Reading an antibody interface with a halobacterial output domain

Our target is a halobacterial output domain-containing protein, or possibly one domain of it. The site combines a patch of strands bearing hydrophobic side chains and arginines, a loop with an acidic residue, and the C-terminal tail.

The target sequence is: MDSYDCTATLEWWANPSMCLGSFRVTLTVSMLSDGRRRIAAPRSPMSEPERERLDLLLRLDPVCSLRFEDDSTVLVHVNAEDADGRLVLSPCESAAP

The starting design is an antibody Fv: VH: QVQLVQSGAEVKKPGSSVKVSCKASGYSFTKSLISWVRQAPGQGLEYLGLIRINVDKANYNEKFKGRVTITADKSTSTAYMELSSLRSEDTAVYYCARGPDGFDRRGYYFDVWGQGTMVTVSS VL: DVVMTQSPLSLPVTLGQPASISCRSSQSVQNIFGINPLYWFQQRPGQSPRRLIYEASNRDSGVPDRFSGSGSGTDFTLKISRVEAEDVGVYYCMQRIKFPRTFGQGTKLEIK

Predicted structure:
């Protein structure tokens, strides 16, 4: 399988009890030749207010919680450096409670 | 050259506090994190927590029940770990180690450690 | 917490012979990106830990090629193809998939 889509929610938490942003995203998961995965999300489905709010929050802290449909979560670092203007997710090098 | 230089050994009484410093040089301190790890004499390694320098956010191992505080001073490129309500079992060498705050493209996580700071807690 | 279990805990080895150290985790350390944030450190007597292997299988610059790491998920191995006198010390694995980061108990390598 070369790539597939799935839905998730990006959550920006100011602290363990206060979520200041919640953004539904469609993730594109691409398999790389070494078994690693590239995970990206288009920004185009977001409204302009949503994009502006997400951009503000990411400038404060690029680390988000990624929530899947089964309610599981992982921490990701969110980057906007894709040439297509997509959000590129990467492993989180830091931890949140 | 990338270095983490820690403060000197300390002897403390039970119930007091200790604050260990870790001064970084040779790299972009503010775009990084510092973790703290300890090692009791003859024992293994135990993770205390970290601070993400740029955003000034710390995370702590709950095992220490709020006794640990990790801070940083960007202007001096120095991280600090303070352990309060000291007990004899807190006697250990305390290490700082660096990591990136972001994707670890070049494998910087725990590639450089401080020299260690012996903290002895005795009555 | 993720429990990291090393075996053996004591490893006497004859110079020039191979050595193998196992590290097992209580849950998978593979993340959604397919990466295993599993690390190997060497601690020589009286010194700070030194990183040998990052992300399960990548050898640090300056680490001799007789050291290799392998494994995925819950089962990881550090191998030394030919033990030299300078390899004496304690070896630790560490996981970085969950907070807090946790270490194995350590494996003390000695020359017999």
């Amino acid at each position: 399988m070369d790539s597939y889509d799935c839905t998730a929610t990006l959550e920006w938490w100011a602290n363990p009890s206060m979520c200041l942003g919640s953004f539904r995203v469609t993730l594109t998961v691409s398999m790389l030749s070494d078994g690693r995965r590239r995970i990206a999300a288009p920004r185009s489905p977001m409204s302009e207010p949503e994009r502006e709010r997400l951009d503000l929050l990411l400038r404060l802290d690029p680390v988000c919680s990624l929530r899947f449909e089964d309610d599981s979560t992982v921490l990701v670092h969110v980057n906007a450096e894709d040439a297509d203007g997509r959000l590129v997710l990467s492993p989180c090098e830091s931890a949140a409670p | 050259q990338v270095q983490l230089v820690q403060s000197g050994a300390e002897v403390k009484k039970p119930g007091s506090s200790v604050k260990v410093s870790c001064k970084a040089s040779g790299y972009s301190f503010t775009k990084s994190l510092i973790s703290w790890v300890r090692q009791a004499p003859g024992q293994g390694l135990e993770y205390l927590g970290l601070i993400r320098i740029n955003v000034d956010k710390a995370n702590y191992n709950e095992k220490f029940k709020g006794r640990v505080t990790i801070t940083a001073d960007k202007s001096t490129s120095t991280a600090y770990m303070e352990l309060s309500s000291l007990r004899s079992e807190d006697t250990a060498v305390y290490y700082c180690a660096r990591g990136p705050d972001g994707f670890d493209r070049r494998g910087y996580y725990f590639d450089v450690w401080g020299q260690g700071t012996m903290v002895t807690v005795s009555s | 917490d993720v429990v990291m279990t090393q075996s053996p805990l004591s490893l006497p080895v004859t110079l020039g012979q191979p050595a193998s150290i196992s590290c097992r985790s209580s849950q998978s350390v593979q993340n959604i990106f397919g990466i295993n944030p599993l690390y190997w450190f060497q601690q020589r007597p009286g010194q700070s830990p030194r990183r040998l292997i990052y992300e399960a299988s990548n050898r640090d610059s300056g680490v001799p090629d007789r050291f290799s790491g392998s494994g995925s998920g819950t089962d990881f191995t550090l191998k030394i193809s030919r033990v030299e006198a300078e390899d004496v010390g304690v070896y630790y694995c560490m996981q970085r998939i969950k907070f807090p980061r946790t270490f194995g108990q350590g494996t003390k390598l000695e020359i017999k």

Residues are numbered sequentially along each chain, not by an antibody convention. All structures and binding changes here are computed, and none is measured in the lab. Each design is compared with the best so far, which we call the working design.

Light-chain Phe99, in CDR-L3, rests against the target's Ala95. True or false: does Phe99Leu weaken binding? True, predicted binding is far weaker, and we keep the starting design. The variant cannot be placed reliably on the target, so its contacts are unknown. A broad ring may cover the small alanine in a way that leucine cannot.

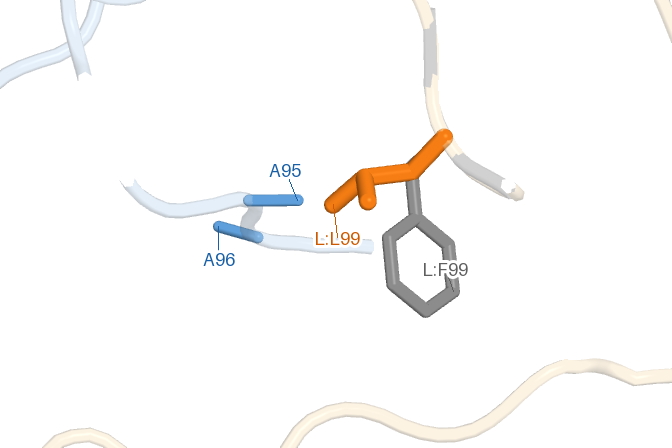
Light-chain Phe99Leu is laid onto the earlier pose, with the old side chain gray, the new one orange and target Ala95 and Ala96 blue. Each close-up shows one of several predicted models, with close polar atoms joined by dashes; the text follows the consensus of the predictions, so the two can differ.

Heavy-chain Arg52, in CDR-H2, forms a salt bridge with target Asp61 and touches Val63 and Ser94. Light-chain Phe33, in CDR-L1, shares a backbone hydrogen bond with target Arg37 and lies against Ile39, Val76, Leu89, Ser90 and Pro91. What does heavy-chain Arg52Lys + light-chain Phe33Ser do to affinity? Predicted affinity drops sharply, and no dependable complex emerges. Lysine keeps the charge with less reach, while serine gives up a large hydrophobic surface. Either could be responsible.

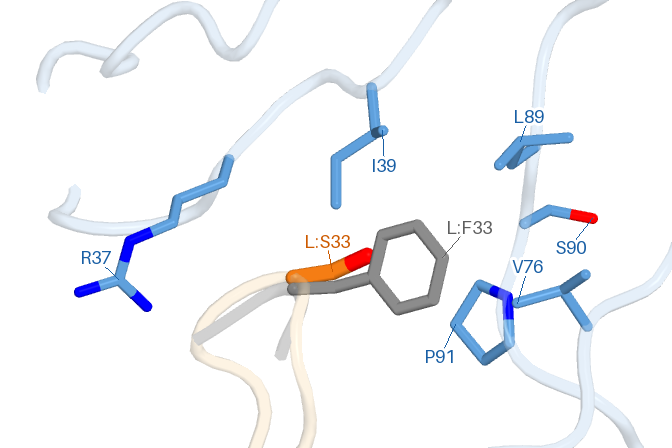
Light-chain Phe33Ser is overlaid on the earlier pose among target Arg37, Ile39, Val76, Leu89, Ser90 and Pro91.

Heavy-chain Ala58, in CDR-H2, has no lasting contact with the target. Is the Ala58Tyr variant a stronger binder or a weaker one? It is predicted to be far stronger, and it becomes the working design. The tyrosine makes no steady contact either, so direct contacts do not explain the gain. It may brace the loop that presents its neighbours, heavy-chain Lys57 and Asn59, to the target.

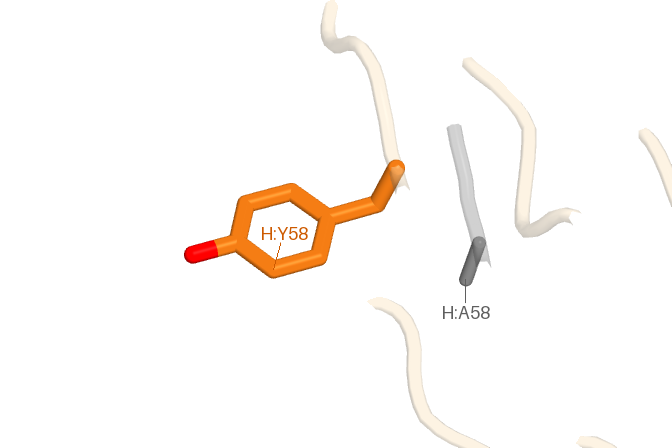
Heavy-chain Ala58Tyr is shown with no target residue near enough to draw.

In CDR-H3, the backbone of heavy-chain Gly102 hydrogen-bonds to target Glu93 and Ser94, while heavy-chain Tyr109 leans on that same glutamate. If we make Gly102Leu + Tyr109Glu, do we lose affinity? Yes, predicted affinity falls. The leucine touches target Pro62 and His77, but glycine's hydrogen bonds are gone, and the new glutamate only grazes Glu93. The light chain gains contacts with target Pro91 and the Glu93 backbone but loses a hydrogen bond to Ser94. Lost backbone pairing and repulsion between acids are both plausible causes.

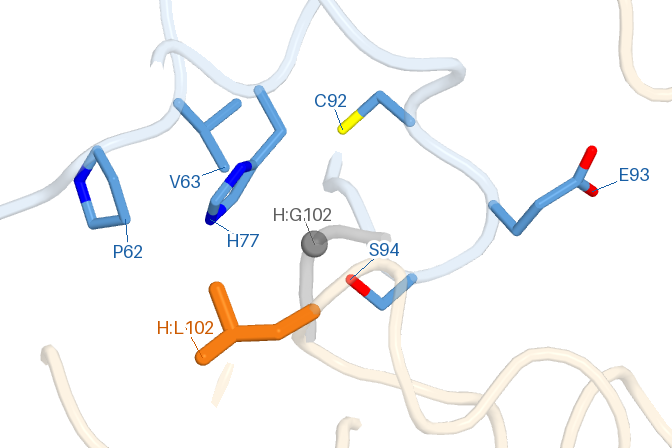
Heavy-chain Gly102Leu appears with target Pro62, His77, Glu93 and Ser94.

In the working design, heavy-chain Arg52 hydrogen-bonds to target Ser94 as well as pairing with Asp61 and touching Val63. Which binds more tightly, the Arg52Asp variant or the working design? The working design does, by a wide predicted margin. The variant has no trustworthy pose, probably because a short, negative side chain replaces the positive partner of Asp61.

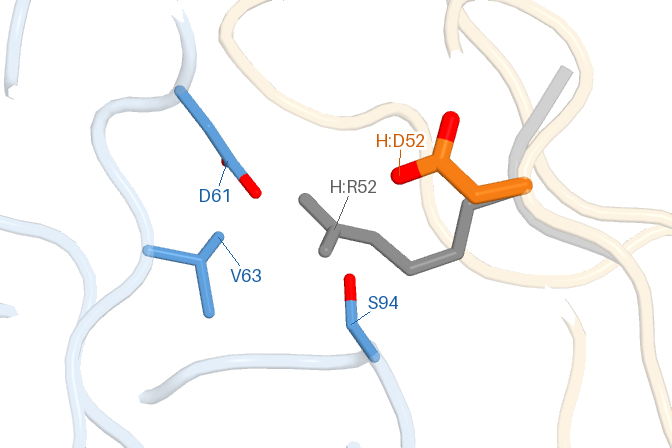
Heavy-chain Arg52Asp is laid onto the earlier pose beside target Asp61, Val63 and Ser94.

Now take heavy-chain Leu50Tyr + Arg52Tyr, both in CDR-H2. The leucine touches target Ala95, and the arginine engages Asp61, Val63 and Ser94. Is it true that this pair weakens binding? Yes, modelled binding is much weaker, and the new contacts are uncertain. Tyrosine cannot form the salt bridge, and two rings may crowd the target's tail, though we cannot separate their effects.

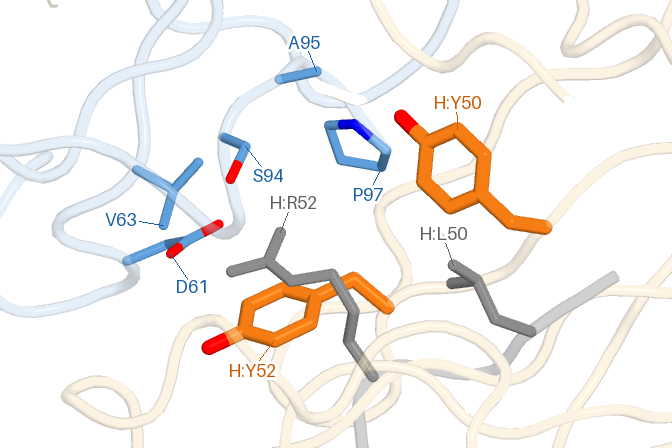
Heavy-chain Leu50Tyr + Arg52Tyr is shown with target Asp61, Val63, Ser94, Ala95 and Pro97.

Heavy-chain Lys57, in CDR-H2, also forms a salt bridge with target Asp61, and it hydrogen-bonds to the Trp13 backbone. Heavy-chain Pro100, in CDR-H3, sits against target Glu93. How does Lys57Trp + Pro100Lys affect affinity? Computed affinity decreases greatly, leaving no reliable picture of the complex. Tryptophan removes a charge that suits Asp61, and losing proline may loosen CDR-H3. Any attraction between the new lysine and Glu93 seems insufficient to compensate.

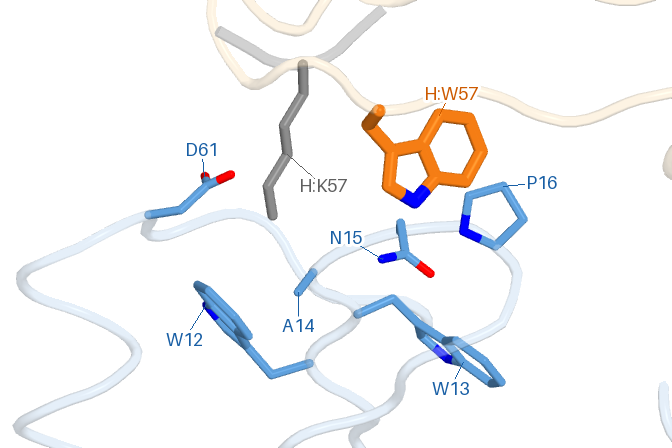
Heavy-chain Lys57Trp appears near target Trp12, Trp13, Ala14 and Asp61.

Light-chain Ile32, in CDR-L1, contacts target Ile39 and Val74, and its backbone hydrogen-bonds to Arg37. Which better describes Ile32Tyr, stronger than the working design or weaker? Weaker, according to the prediction. The tyrosine meets target Phe68 in place of the old partners, and light-chain Arg101 loses its hydrogen bond to the target's Ser94 backbone. The longer side chain may not fit where isoleucine sits, shifting the interface.

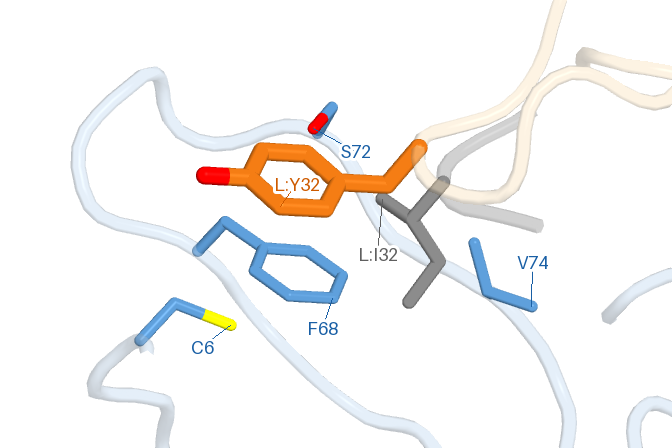
Light-chain Ile32Tyr is shown with the old binder laid onto the new pose, near target Cys6, Phe68, Ser72 and Val74.

Recall that light-chain Phe33 nestles among target Ile39, Val76, Leu89, Ser90 and Pro91. If we add just a hydroxyl, with Phe33Tyr, do we lose affinity? Yes, predicted affinity falls steeply, and the binding arrangement becomes uncertain. This largely nonpolar patch probably offers the hydroxyl too little room or no good hydrogen-bonding partner.

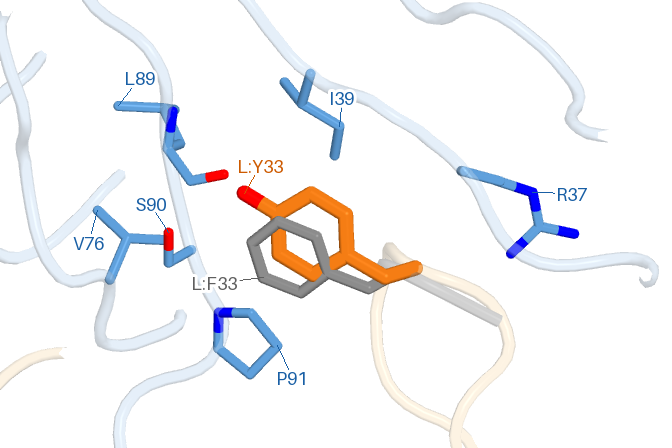
Light-chain Phe33Tyr is overlaid on the earlier pose among target Arg37, Ile39, Val76, Leu89, Ser90 and Pro91.

Heavy-chain Arg105, in CDR-H3, makes no persistent target contact. Between Arg105Val and the working design, which binds more tightly? The working design is predicted to bind far more tightly, and the variant cannot be positioned with confidence. The contacts offer no explanation. The arginine might support the loop's shape or attract this acidic target from a distance.

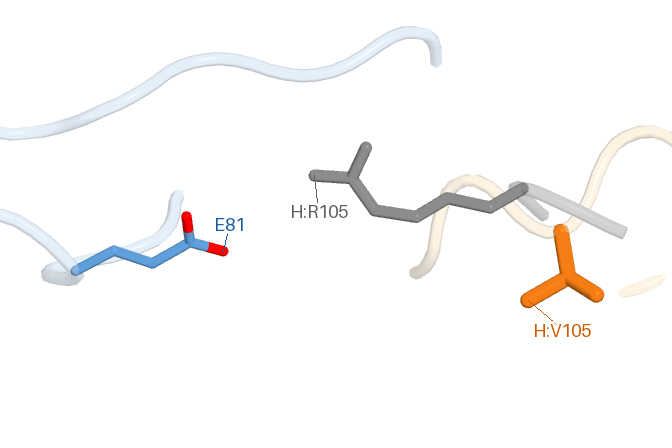
Heavy-chain Arg105Val is laid onto the earlier pose with target Glu81.

Heavy-chain Leu50 lies against target Ala95. True or false: does Leu50Phe make a weaker binder? True, predicted binding weakens. Phenylalanine still touches Ala95, so no lost partner accounts for the result. The larger, stiffer ring may simply fit less comfortably beside the tail.

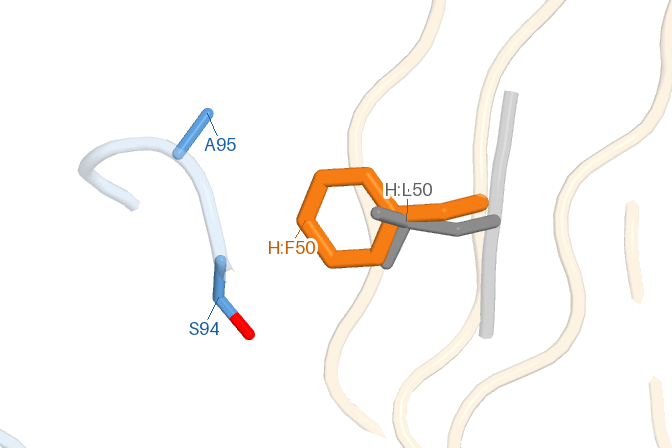
Heavy-chain Leu50Phe appears beside target Ser94 and Ala95.

Return to heavy-chain Arg52 and its target partners Asp61, Val63 and Ser94. What is the effect of Arg52Val on affinity? Predicted affinity decreases heavily, with no credible pose to inspect. Valine brings neither a repelling charge nor extra bulk, which suggests that losing arginine's reach, charge and hydrogen bonding is damaging in itself.

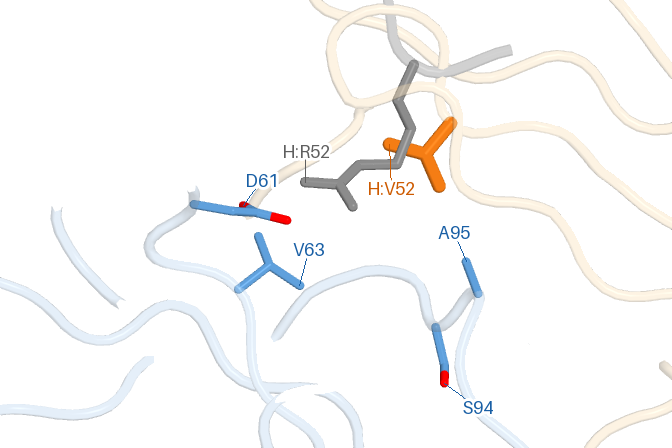
Heavy-chain Arg52Val is shown with target Asp61, Val63, Ser94 and Ala95.

In CDR-L1, light-chain Ile35 rests on target Arg36, and light-chain Tyr39 just brushes target Glu93. Is Ile35Thr + Tyr39Asp a stronger binder or a weaker one? It is predicted to be stronger, and both mutations join the working design. Threonine keeps the Arg36 contact, while aspartate has no steady target partner.

Elsewhere, heavy-chain Arg52 and Lys57 gain hydrogen bonds to the backbones of target Ala96 and Pro97, respectively. Light-chain Ile32 leaves target Val74, light-chain Arg96 loses its packing against target Glu93, and light-chain Arg101 loses its bond to target Ser94. A small polar residue may suit the neighbourhood of Arg36, and the antibody seems to resettle toward the tail's end, but neither mutation can be credited alone.

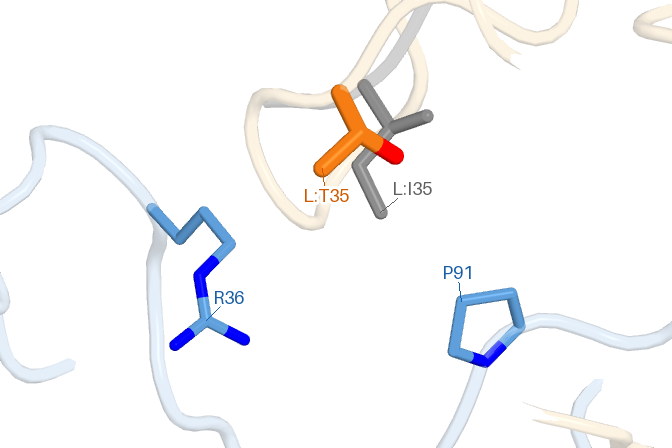
Light-chain Ile35Thr appears with target Arg36 and Pro91.

Heavy-chain Tyr109 still leans on target Glu93. If we make Tyr109Phe, do we lose affinity? No, predicted affinity is about the same, and the working design keeps its tyrosine. Phenylalanine preserves the contact, suggesting that the hydroxyl contributes little here.

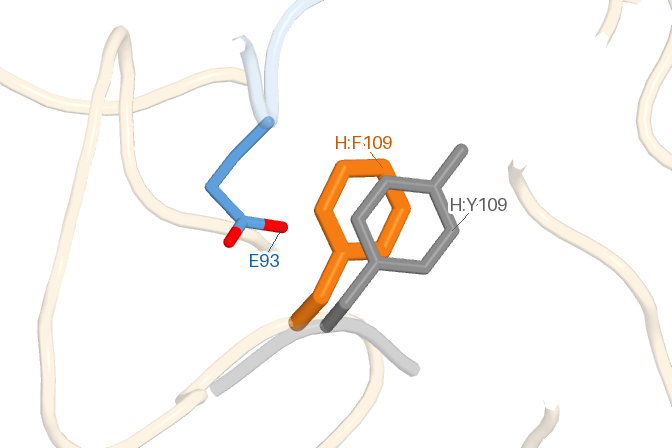
Heavy-chain Tyr109Phe is shown beside target Glu93.

Light-chain Phe33Ile replaces the ring that lies against target Ile39, Val76, Leu89, Ser90 and Pro91. Which binds more tightly, this variant or the working design? The working design does, by a large computed margin, and the variant's contacts cannot be established. Hydrophobicity alone is apparently not enough, since the patch seems to need the flat shape and size of phenylalanine.

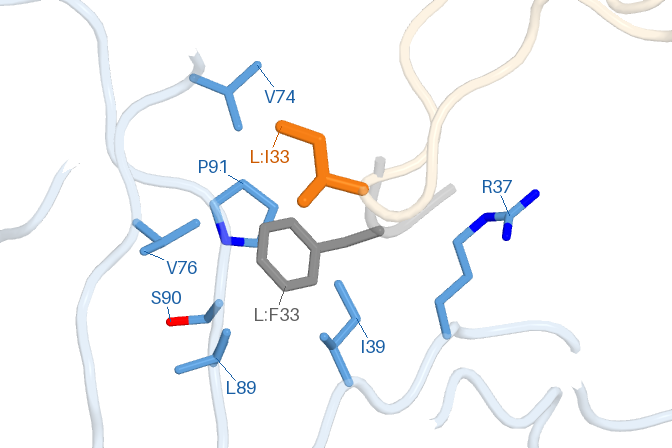
Light-chain Phe33Ile is overlaid on the earlier pose among target Ile39, Val74, Val76, Leu89 and Pro91.

The best design overall carries heavy-chain Ala58Tyr with light-chain Ile35Thr + Tyr39Asp. Its interface is modelled with confidence, and it is predicted to bind far more strongly than the starting design.

Its sequence is: VH: QVQLVQSGAEVKKPGSSVKVSCKASGYSFTKSLISWVRQAPGQGLEYLGLIRINVDKYNYNEKFKGRVTITADKSTSTAYMELSSLRSEDTAVYYCARGPDGFDRRGYYFDVWGQGTMVTVSS VL: DVVMTQSPLSLPVTLGQPASISCRSSQSVQNIFGTNPLDWFQQRPGQSPRRLIYEASNRDSGVPDRFSGSGSGTDFTLKISRVEAEDVGVYYCMQRIKFPRTFGQGTKLEIK

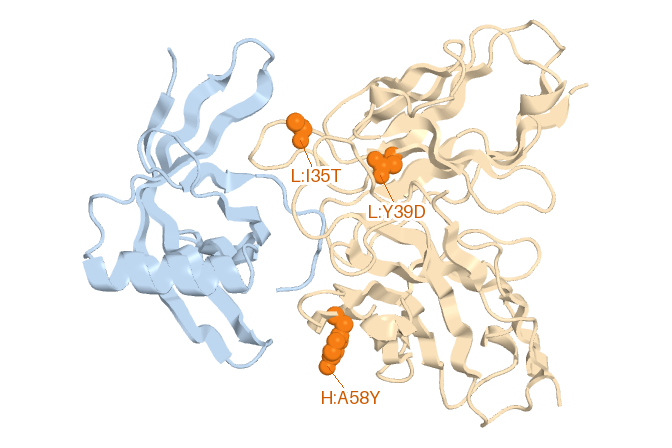
The final complex shows the target in pale blue and the binder in pale orange, with side chains that differ from the start as orange spheres.

So what does this target want from a binder? On its hydrophobic strands, the predictions favor phenylalanine at light-chain position 33 and isoleucine over tyrosine at 32. Around target Asp61, they favor long, positive side chains, most clearly heavy-chain Arg52 and probably Lys57, which changes only as part of a pair. Along the tail, the favored design pairs the backbone of heavy-chain Gly102 with target Glu93, offers that glutamate a salt bridge from light-chain Arg96, and accepts tyrosine or phenylalanine at heavy-chain position 109.

Around this core, the predictions favor heavy-chain Tyr58 and Arg105 despite their lack of steady target contacts, along with light-chain Phe99 and the light-chain pair Thr35 and Asp39. They argue against aromatic bulk at heavy-chain position 50, against removing the positive charge facing target Asp61, and against assuming that a similar side chain can stand in for light-chain Phe33.